# Reading the interface between a minibinder and Immunity protein 26

Target, Immunity protein 26 of a Paenibacillus polymorphic toxin system: MTEEFKELRVLKRTRKSPKDGDIFVMEPKENLFYFGKVINAHVESKNPFFSGWYLVYLYNIPSGTKEIPSSLDPNHLLIPPMVINKQGWLKGYFETIGSEGVTEEEKSIDYGFWDFTREKFYSLSGEVLKNNPKIFTGYGLISYGGIGRCIHRLLSGQPHNL

Starting minibinder, 85 residues: SDEEELADQTGFMREILLMAKKLISLGKKGKISKEDYLRQAENIRNQYPAFVDNNSPEMTKFIVKKLNMDKYLDEIEKIKKKLLQ

Predicted complex (target, then binder):
Amino acid sequence: MTEEFKELRVLKRTRKSPKDGDIFVMEPKENLFYFGKVINAHVESKNPFFSGWYLVYLYNIPSGTKEIPSSLDPNHLLIPPMVINKQGWLKGYFETIGSEGVTEEEKSIDYGFWDFTREKFYSLSGEVLKNNPKIFTGYGLISYGGIGRCIHRLLSGQPHNL
Amino acid sequence: SDEEELADQTGFMREILLMAKKLISLGKKGKISKEDYLRQAENIRNQYPAFVDNNSPEMTKFIVKKLNMDKYLDEIEKIKKKLLQ
């Protein structure tokens, strides 16, 4: 039952797959919205978790409405870039509200993925990073539940990363 | 071999198994903080639904049974409960 997962409110369910540039909204608390953008809707990677899934940014700009903010700054992310599946849209926790082309600035962000098993950082394409990336999440897919719980910990002033 | 059979299907579930085995080892040896254990356990749990999305239910059940994946997921949960008490 999706109602028992309370870290994100249900908005609108869809079976439509996300596309490059889609802007989506989530509601971690009543009338509190955060916005994400699909940067790559069909990741090609040596990483078996990533190929065919969605690279998204989640912006650090809280809003009282679902209206797309005038500026979505890829240098001010709430959570570092994540690879996710489409379950958030299927379950109605993410709702697509518009689309904007993916910019060169958005493609230039210095991020990576930490593999605790191998103790290495990897790129989106699955190559080992020689230098530590500026920001990172865990090696593997991130769930809508993980995103919701992370937002709630951050709102409570607790340090947290994925 | 069973490992070769897994490689013929996908690398995905094998990676989950490696993550689970590493986490169980660290948890039993006390070589991981409580916070880090909980984070990695959630990460592993997140990967399983993604596997289901990529494969048929029949393929998923076959691979999970062949790798005895439920055993490792159960052990992760047992260690988690001890850490939270």

Binder helices 1 and 2 meet a site built largely from target loops. It offers aromatic side chains (Phe49, Trp53, Phe116), the stretch from Tyr139 to Ser143, and charged residues including Arg118, Glu119 and Arg149.

All structures and outcomes here are computed, not measured, and reflect how a prediction model rates each variant's interface. Each round alters the current lead, the best design so far.

## Round 1

Problem: Binder Glu42, in helix 2, forms a salt bridge with target Arg149. What does p.Glu42Ala do?

Solution: It is predicted to be harmless. Ala42 makes no steady contact, so the bridge appears dispensable. With no gain, the starting design remains the current lead.

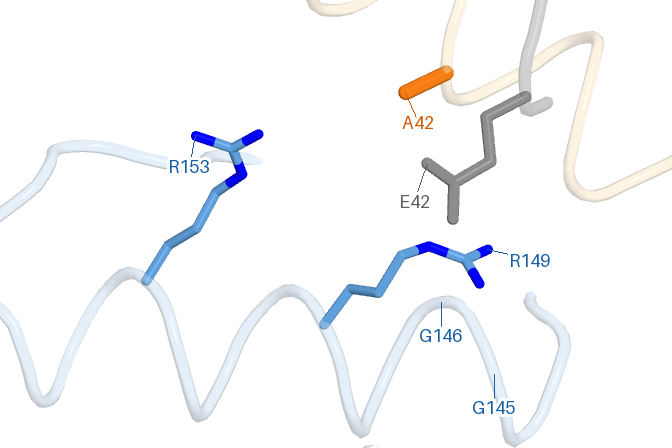
p.Glu42Ala near target Arg149 and Arg153, with the old side chain gray, the new one orange and target residues blue. Only one of the repeated predictions is pictured each time, with dashes for its possible hydrogen bonds; a bond that most other predictions lack is treated as absent in the text.

## Round 2

Problem: Binder Phe12 (helix 1) rests against target Phe49, and binder Asn43 (helix 2) hydrogen-bonds to the target's Tyr139 backbone. How do p.Phe12Ala and p.Asn43Val fare together?

Solution: The pair is expected to reduce affinity and is dropped. No reliable binding arrangement emerges. Losing either the ring or the hydrogen bond could be responsible.

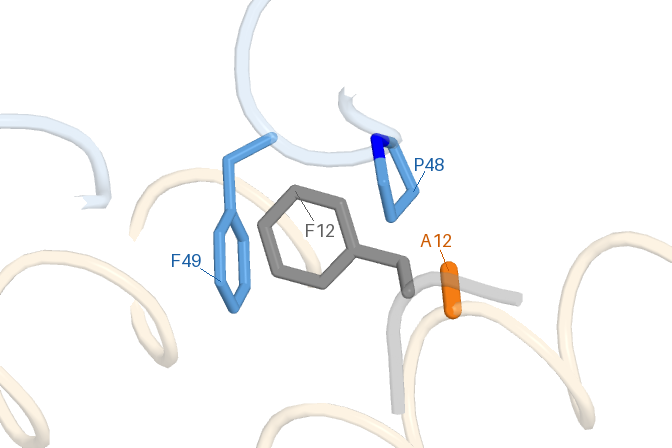
p.Phe12Ala near target Pro48 and Phe49, overlaid on the earlier pose.

## Round 3

Problem: What if p.Phe12Ile alone replaces the binder ring that meets target Phe49?

Solution: Predicted affinity holds level, and the change is not adopted. Ile12 touches target Pro48 and Phe49, suggesting that a sizeable nonpolar side chain suffices here.

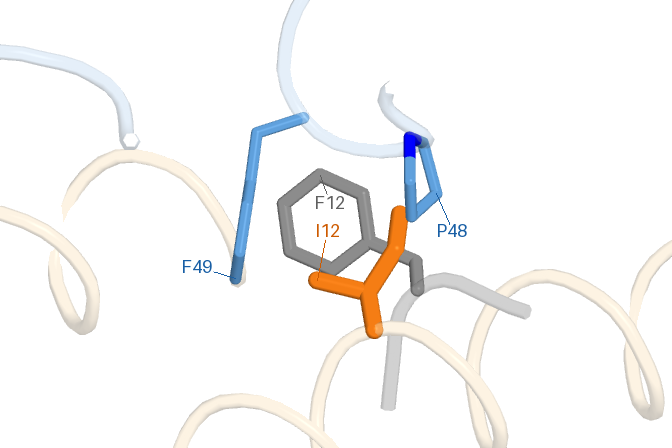
p.Phe12Ile beside target Pro48 and Phe49.

## Round 4

Problem: Binder Arg39, in helix 2, lies against target Asn161. What follows from p.Arg39Gly?

Solution: The change is predicted to be harmful, so Arg39 stays. The variant's placement is uncertain, but glycine may both sacrifice packing and loosen the helix.

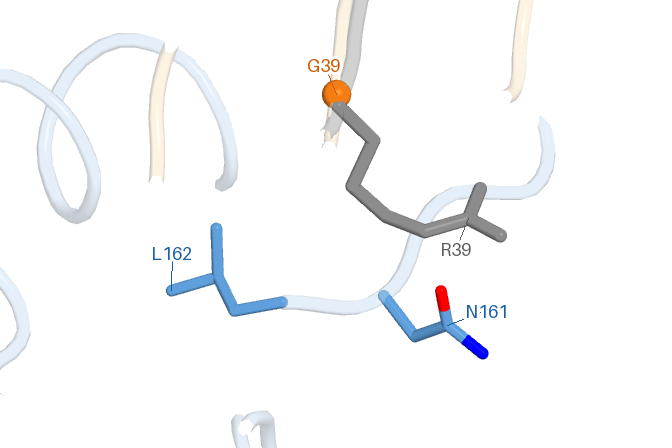
p.Arg39Gly near target Asn161 and Leu162, overlaid on the earlier pose.

## Round 5

Problem: With p.Glu42Gln, an amide replaces the binder acid paired with target Arg149. Does it matter?

Solution: Reduced affinity is expected, and the change is discarded. The model cannot dock this variant convincingly. Lost charge alone is an unlikely explanation, since alanine is tolerated.

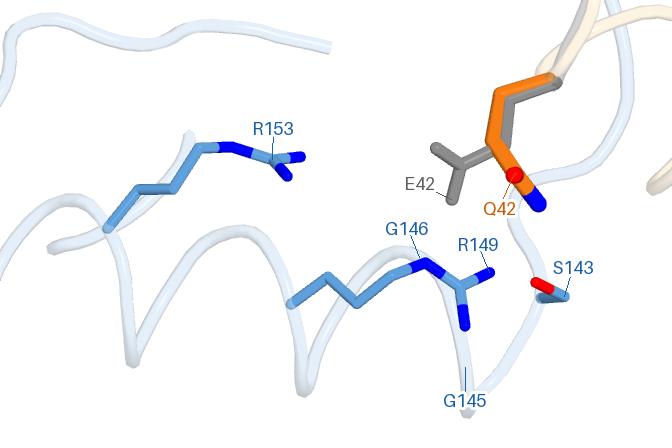
p.Glu42Gln near target Ser143 and Arg149, overlaid on the earlier pose.

## Round 6

Problem: Binder Met19 (helix 1) contacts target Phe49, while binder Gln40 (helix 2) contacts target Phe116. What comes of p.Met19Ile with p.Gln40Glu?

Solution: Together they are predicted to be harmful, and neither is kept. The complex is poorly defined. Branching at position 19 or charge at 40 might interfere, but this round cannot separate them.

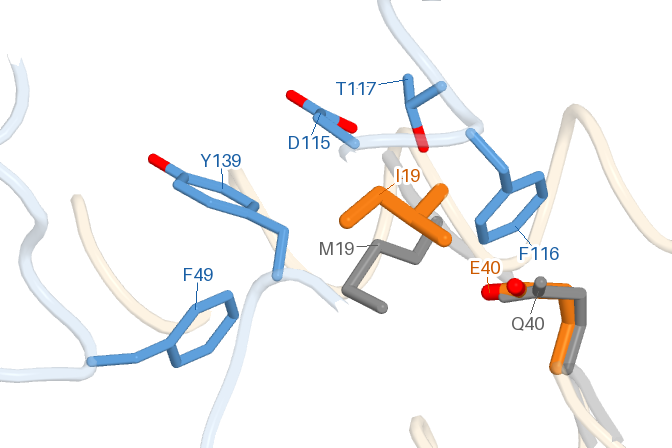
p.Met19Ile and p.Gln40Glu near target Phe49 and Phe116, overlaid on the earlier pose.

## Round 7

Problem: How does p.Glu42Ile, a nonpolar replacement for the binder's partner to target Arg149, perform?

Solution: It is expected to reduce affinity, so Glu42 remains. No dependable pose results. Perhaps this spot accepts small alanine or charge-matched glutamate more readily than larger neutral side chains.

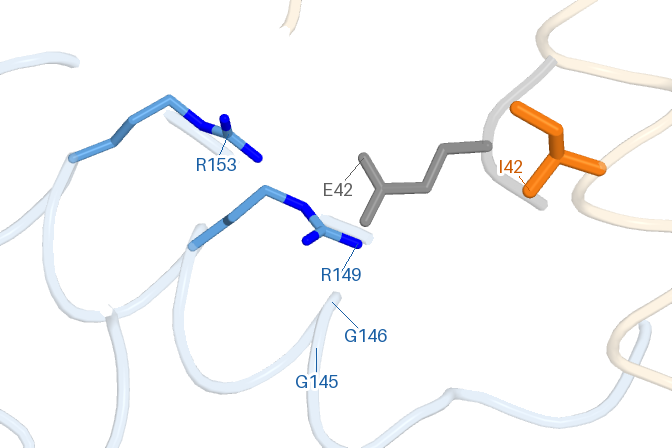
p.Glu42Ile near target Gly146 and Arg149, overlaid on the earlier pose.

## Round 8

Problem: Binder Asn43 hydrogen-bonds to the backbone of target Tyr139. What is the effect of p.Asn43Glu?

Solution: The prediction is a harmful one, and the current lead stands. The new contacts are uncertain, though a longer, charged side chain may fit poorly against the target backbone.

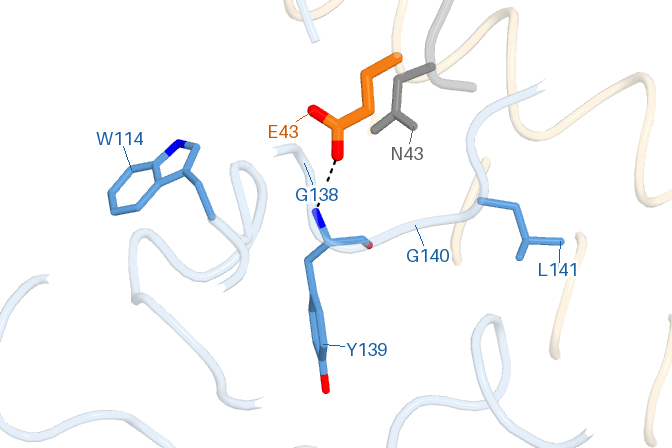
p.Asn43Glu near target Trp114, Tyr139 and Gly140.

## Round 9

Problem: Binder Asn46, in helix 2, touches and hydrogen-bonds to target Ser143. What does p.Asn46Thr do?

Solution: It is predicted to be helpful and joins the current lead. Thr46 only brushes the target around Ile142 and Ser143. Elsewhere, binder Arg39 gains a hydrogen bond to the target's Leu162 backbone, and binder Asn54 one to target Asn85. Binder Met19 and Gln47 lose contact with target Phe49 and Leu141, respectively. Local contacts hardly explain the gain, which may come from the binder settling differently.

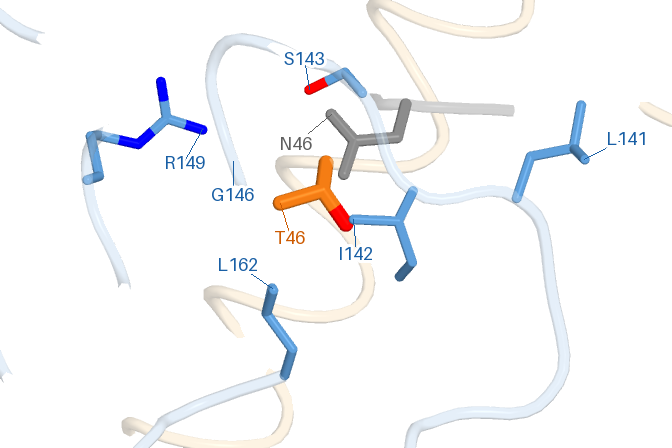
p.Asn46Thr among target Leu141, Ile142 and Ser143.

## Round 10

Problem: Binder Leu18 (helix 1) grazes target Thr117 and Arg118. Binder Gln47 (helix 2) sits against target Gly140 and hydrogen-bonds to the Tyr139 backbone. How do p.Leu18Ala and p.Gln47Met fare?

Solution: They are expected to reduce affinity sharply and are dropped. No trustworthy arrangement is found. Losing glutamine's polar tip is a plausible cause, but the pair does not isolate it.

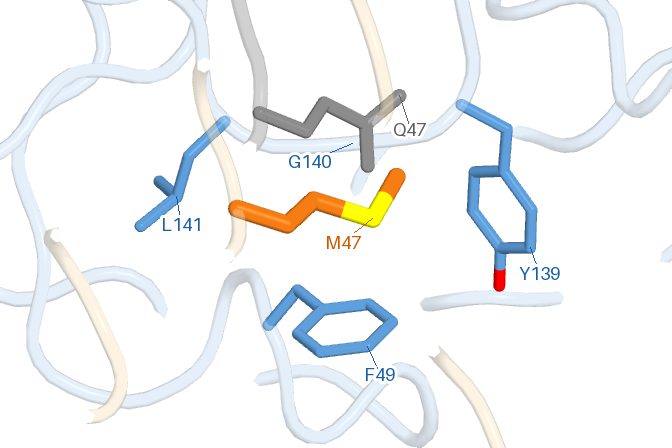
p.Gln47Met near target Phe49, Tyr139 and Gly140.

## Round 11

Problem: Binder Asp8, in helix 1, has no steady target partner. Binder Arg39 meets target Asn161 and hydrogen-bonds to the Leu162 backbone. What results from p.Asp8Phe plus p.Arg39Lys?

Solution: Enhanced affinity is expected, and both are carried forward. Phe8 lies against target Pro48 and Phe49, while Lys39 keeps the Asn161 contact without the hydrogen bond. Binder Thr46 gains a backbone-to-backbone hydrogen bond with target Ser143. Added nonpolar packing may contribute, although neither change is tested alone.

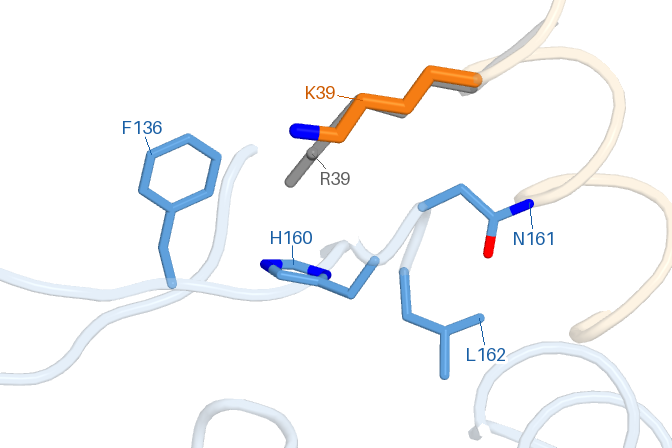
p.Arg39Lys beside target Asn161 and Leu162.

## Round 12

Problem: Binder Gln47 still rests on target Gly140. What does p.Gln47Met do by itself?

Solution: It is predicted to be very harmful, and Gln47 stays. Met47 touches target Phe49 and Gly140, but binder Phe8 loses its contact with Phe49, and binder Thr46 its contact with target Leu162. Methionine may disturb neighboring packing where a polar amide fits.

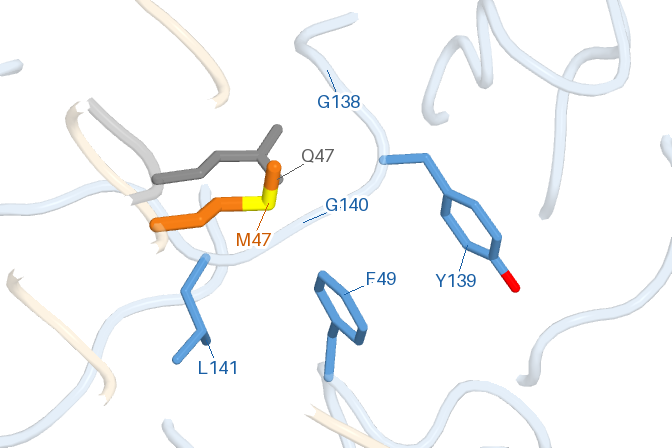
p.Gln47Met among target Phe49, Gly140 and Leu141.

## Round 13

Problem: Binder Pro49, in helix 2, just reaches target Ser143. What follows from p.Pro49Glu?

Solution: The change is expected to enhance affinity greatly and enters the current lead. Glu49 hydrogen-bonds to target Ser143 and forms a salt bridge with Arg149. Binder Thr46 now bonds to Ser143 through its side chain instead of its backbone, and the binder's Asp53 backbone bonds to target Gln87. The acid probably suits this polar, positive patch, and removing proline may also steady the helix.

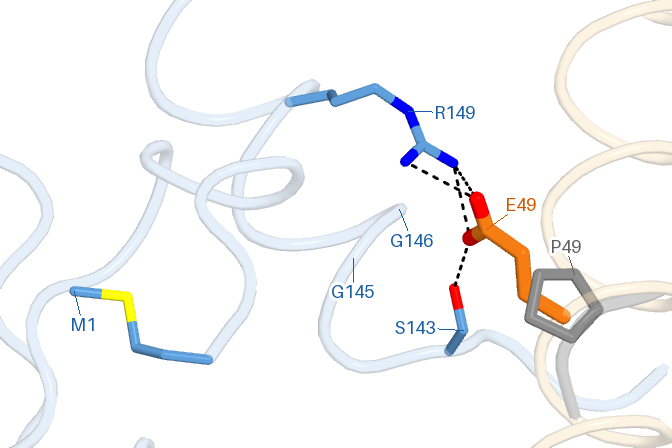
p.Pro49Glu beside target Ser143 and Arg149.

## Round 14

Problem: Binder Gln40 leans on target Phe116. How does p.Gln40Ile compare?

Solution: It is predicted to be harmless but is not retained. Ile40 meets the same ring, so extra hydrophobicity seems to add little.

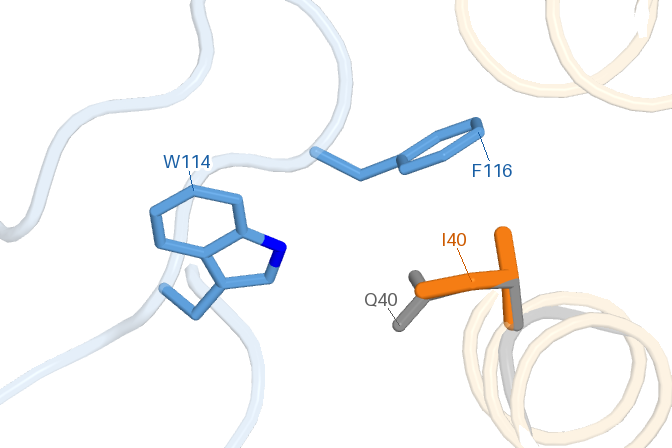
p.Gln40Ile near target Trp114 and Phe116.

## Round 15

Problem: Binder Asn43 now only skims target Gly138, Asn161 and Leu162. What does p.Asn43Val do alone?

Solution: Little shift in affinity is expected, and the current lead stands. Val43 nestles against target Leu162, with no Tyr139 hydrogen bond left to lose. This hints at p.Phe12Ala as the liability in round 2, although the surrounding interface now differs.

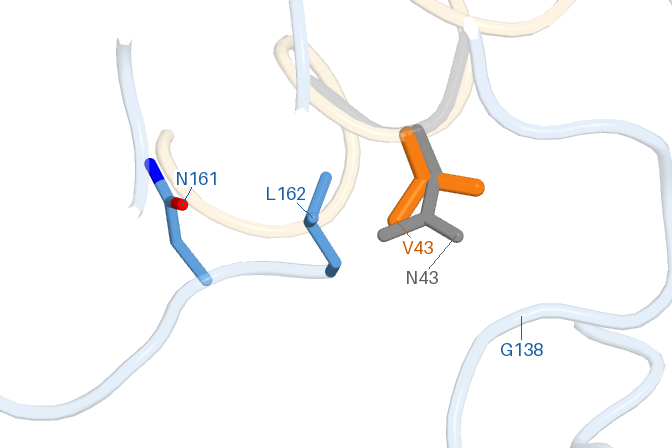
p.Asn43Val near target Gly138, Asn161 and Leu162.

## Round 16

Problem: Binder Leu18 now presses on target Thr117, and binder Gln40 on target Phe116. What comes of p.Leu18Ala with p.Gln40Glu?

Solution: The pair is predicted to be harmless and is not adopted. Ala18 scarcely reaches Thr117, while Glu40 maintains the Phe116 contact. This tolerance points toward p.Met19Ile in round 6 and p.Gln47Met in round 10, though those rounds start from different leads.

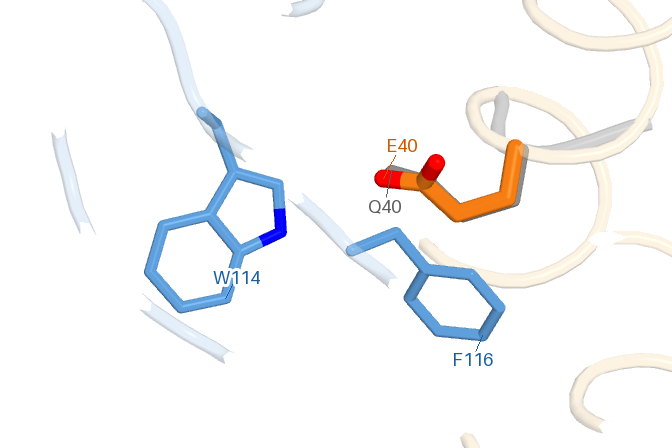
p.Gln40Glu near target Trp114 and Phe116.

## What this target wants

The best design carries p.Asp8Phe, p.Arg39Lys, p.Asn46Thr and p.Pro49Glu, and is predicted to bind far better than the start.

Final sequence: SDEEELAFQTGFMREILLMAKKLISLGKKGKISKEDYLKQAENIRTQYEAFVDNNSPEMTKFIVKKLNMDKYLDEIEKIKKKLLQ

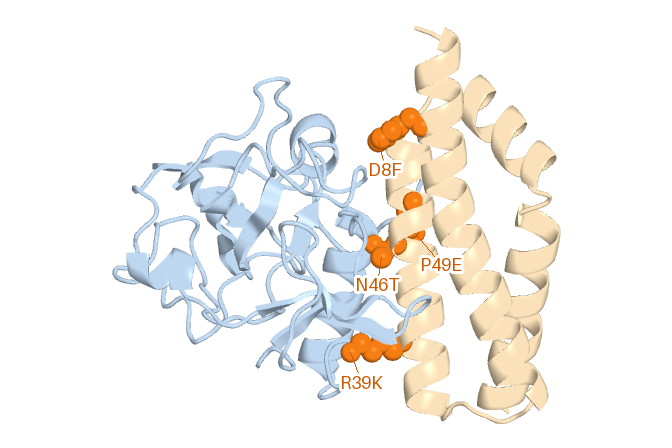
The final complex, with the target pale blue, the binder pale orange and side chains that differ from the start as orange spheres.

On binder helix 1, the predictions favor large nonpolar side chains at positions 8 and 12 against target Phe49. Binder Met19, Leu23 and Leu26 cover target Phe116, while binder Glu15 and Lys22 pair with target Arg118 and Glu119, though none of these five is varied alone.

On helix 2, they favor polar complementarity: Thr46 at target Ser143, Gln47 against target Gly140, and especially Glu49 reaching target Ser143 and Arg149. Lysine or arginine at binder position 39 supplies contact with target Asn161, and position 40 accepts varied chemistry.

The predictions argue most strongly against methionine at binder position 47, and also against proline at 49, glycine at 39, glutamate at 43, and glutamine or isoleucine at 42.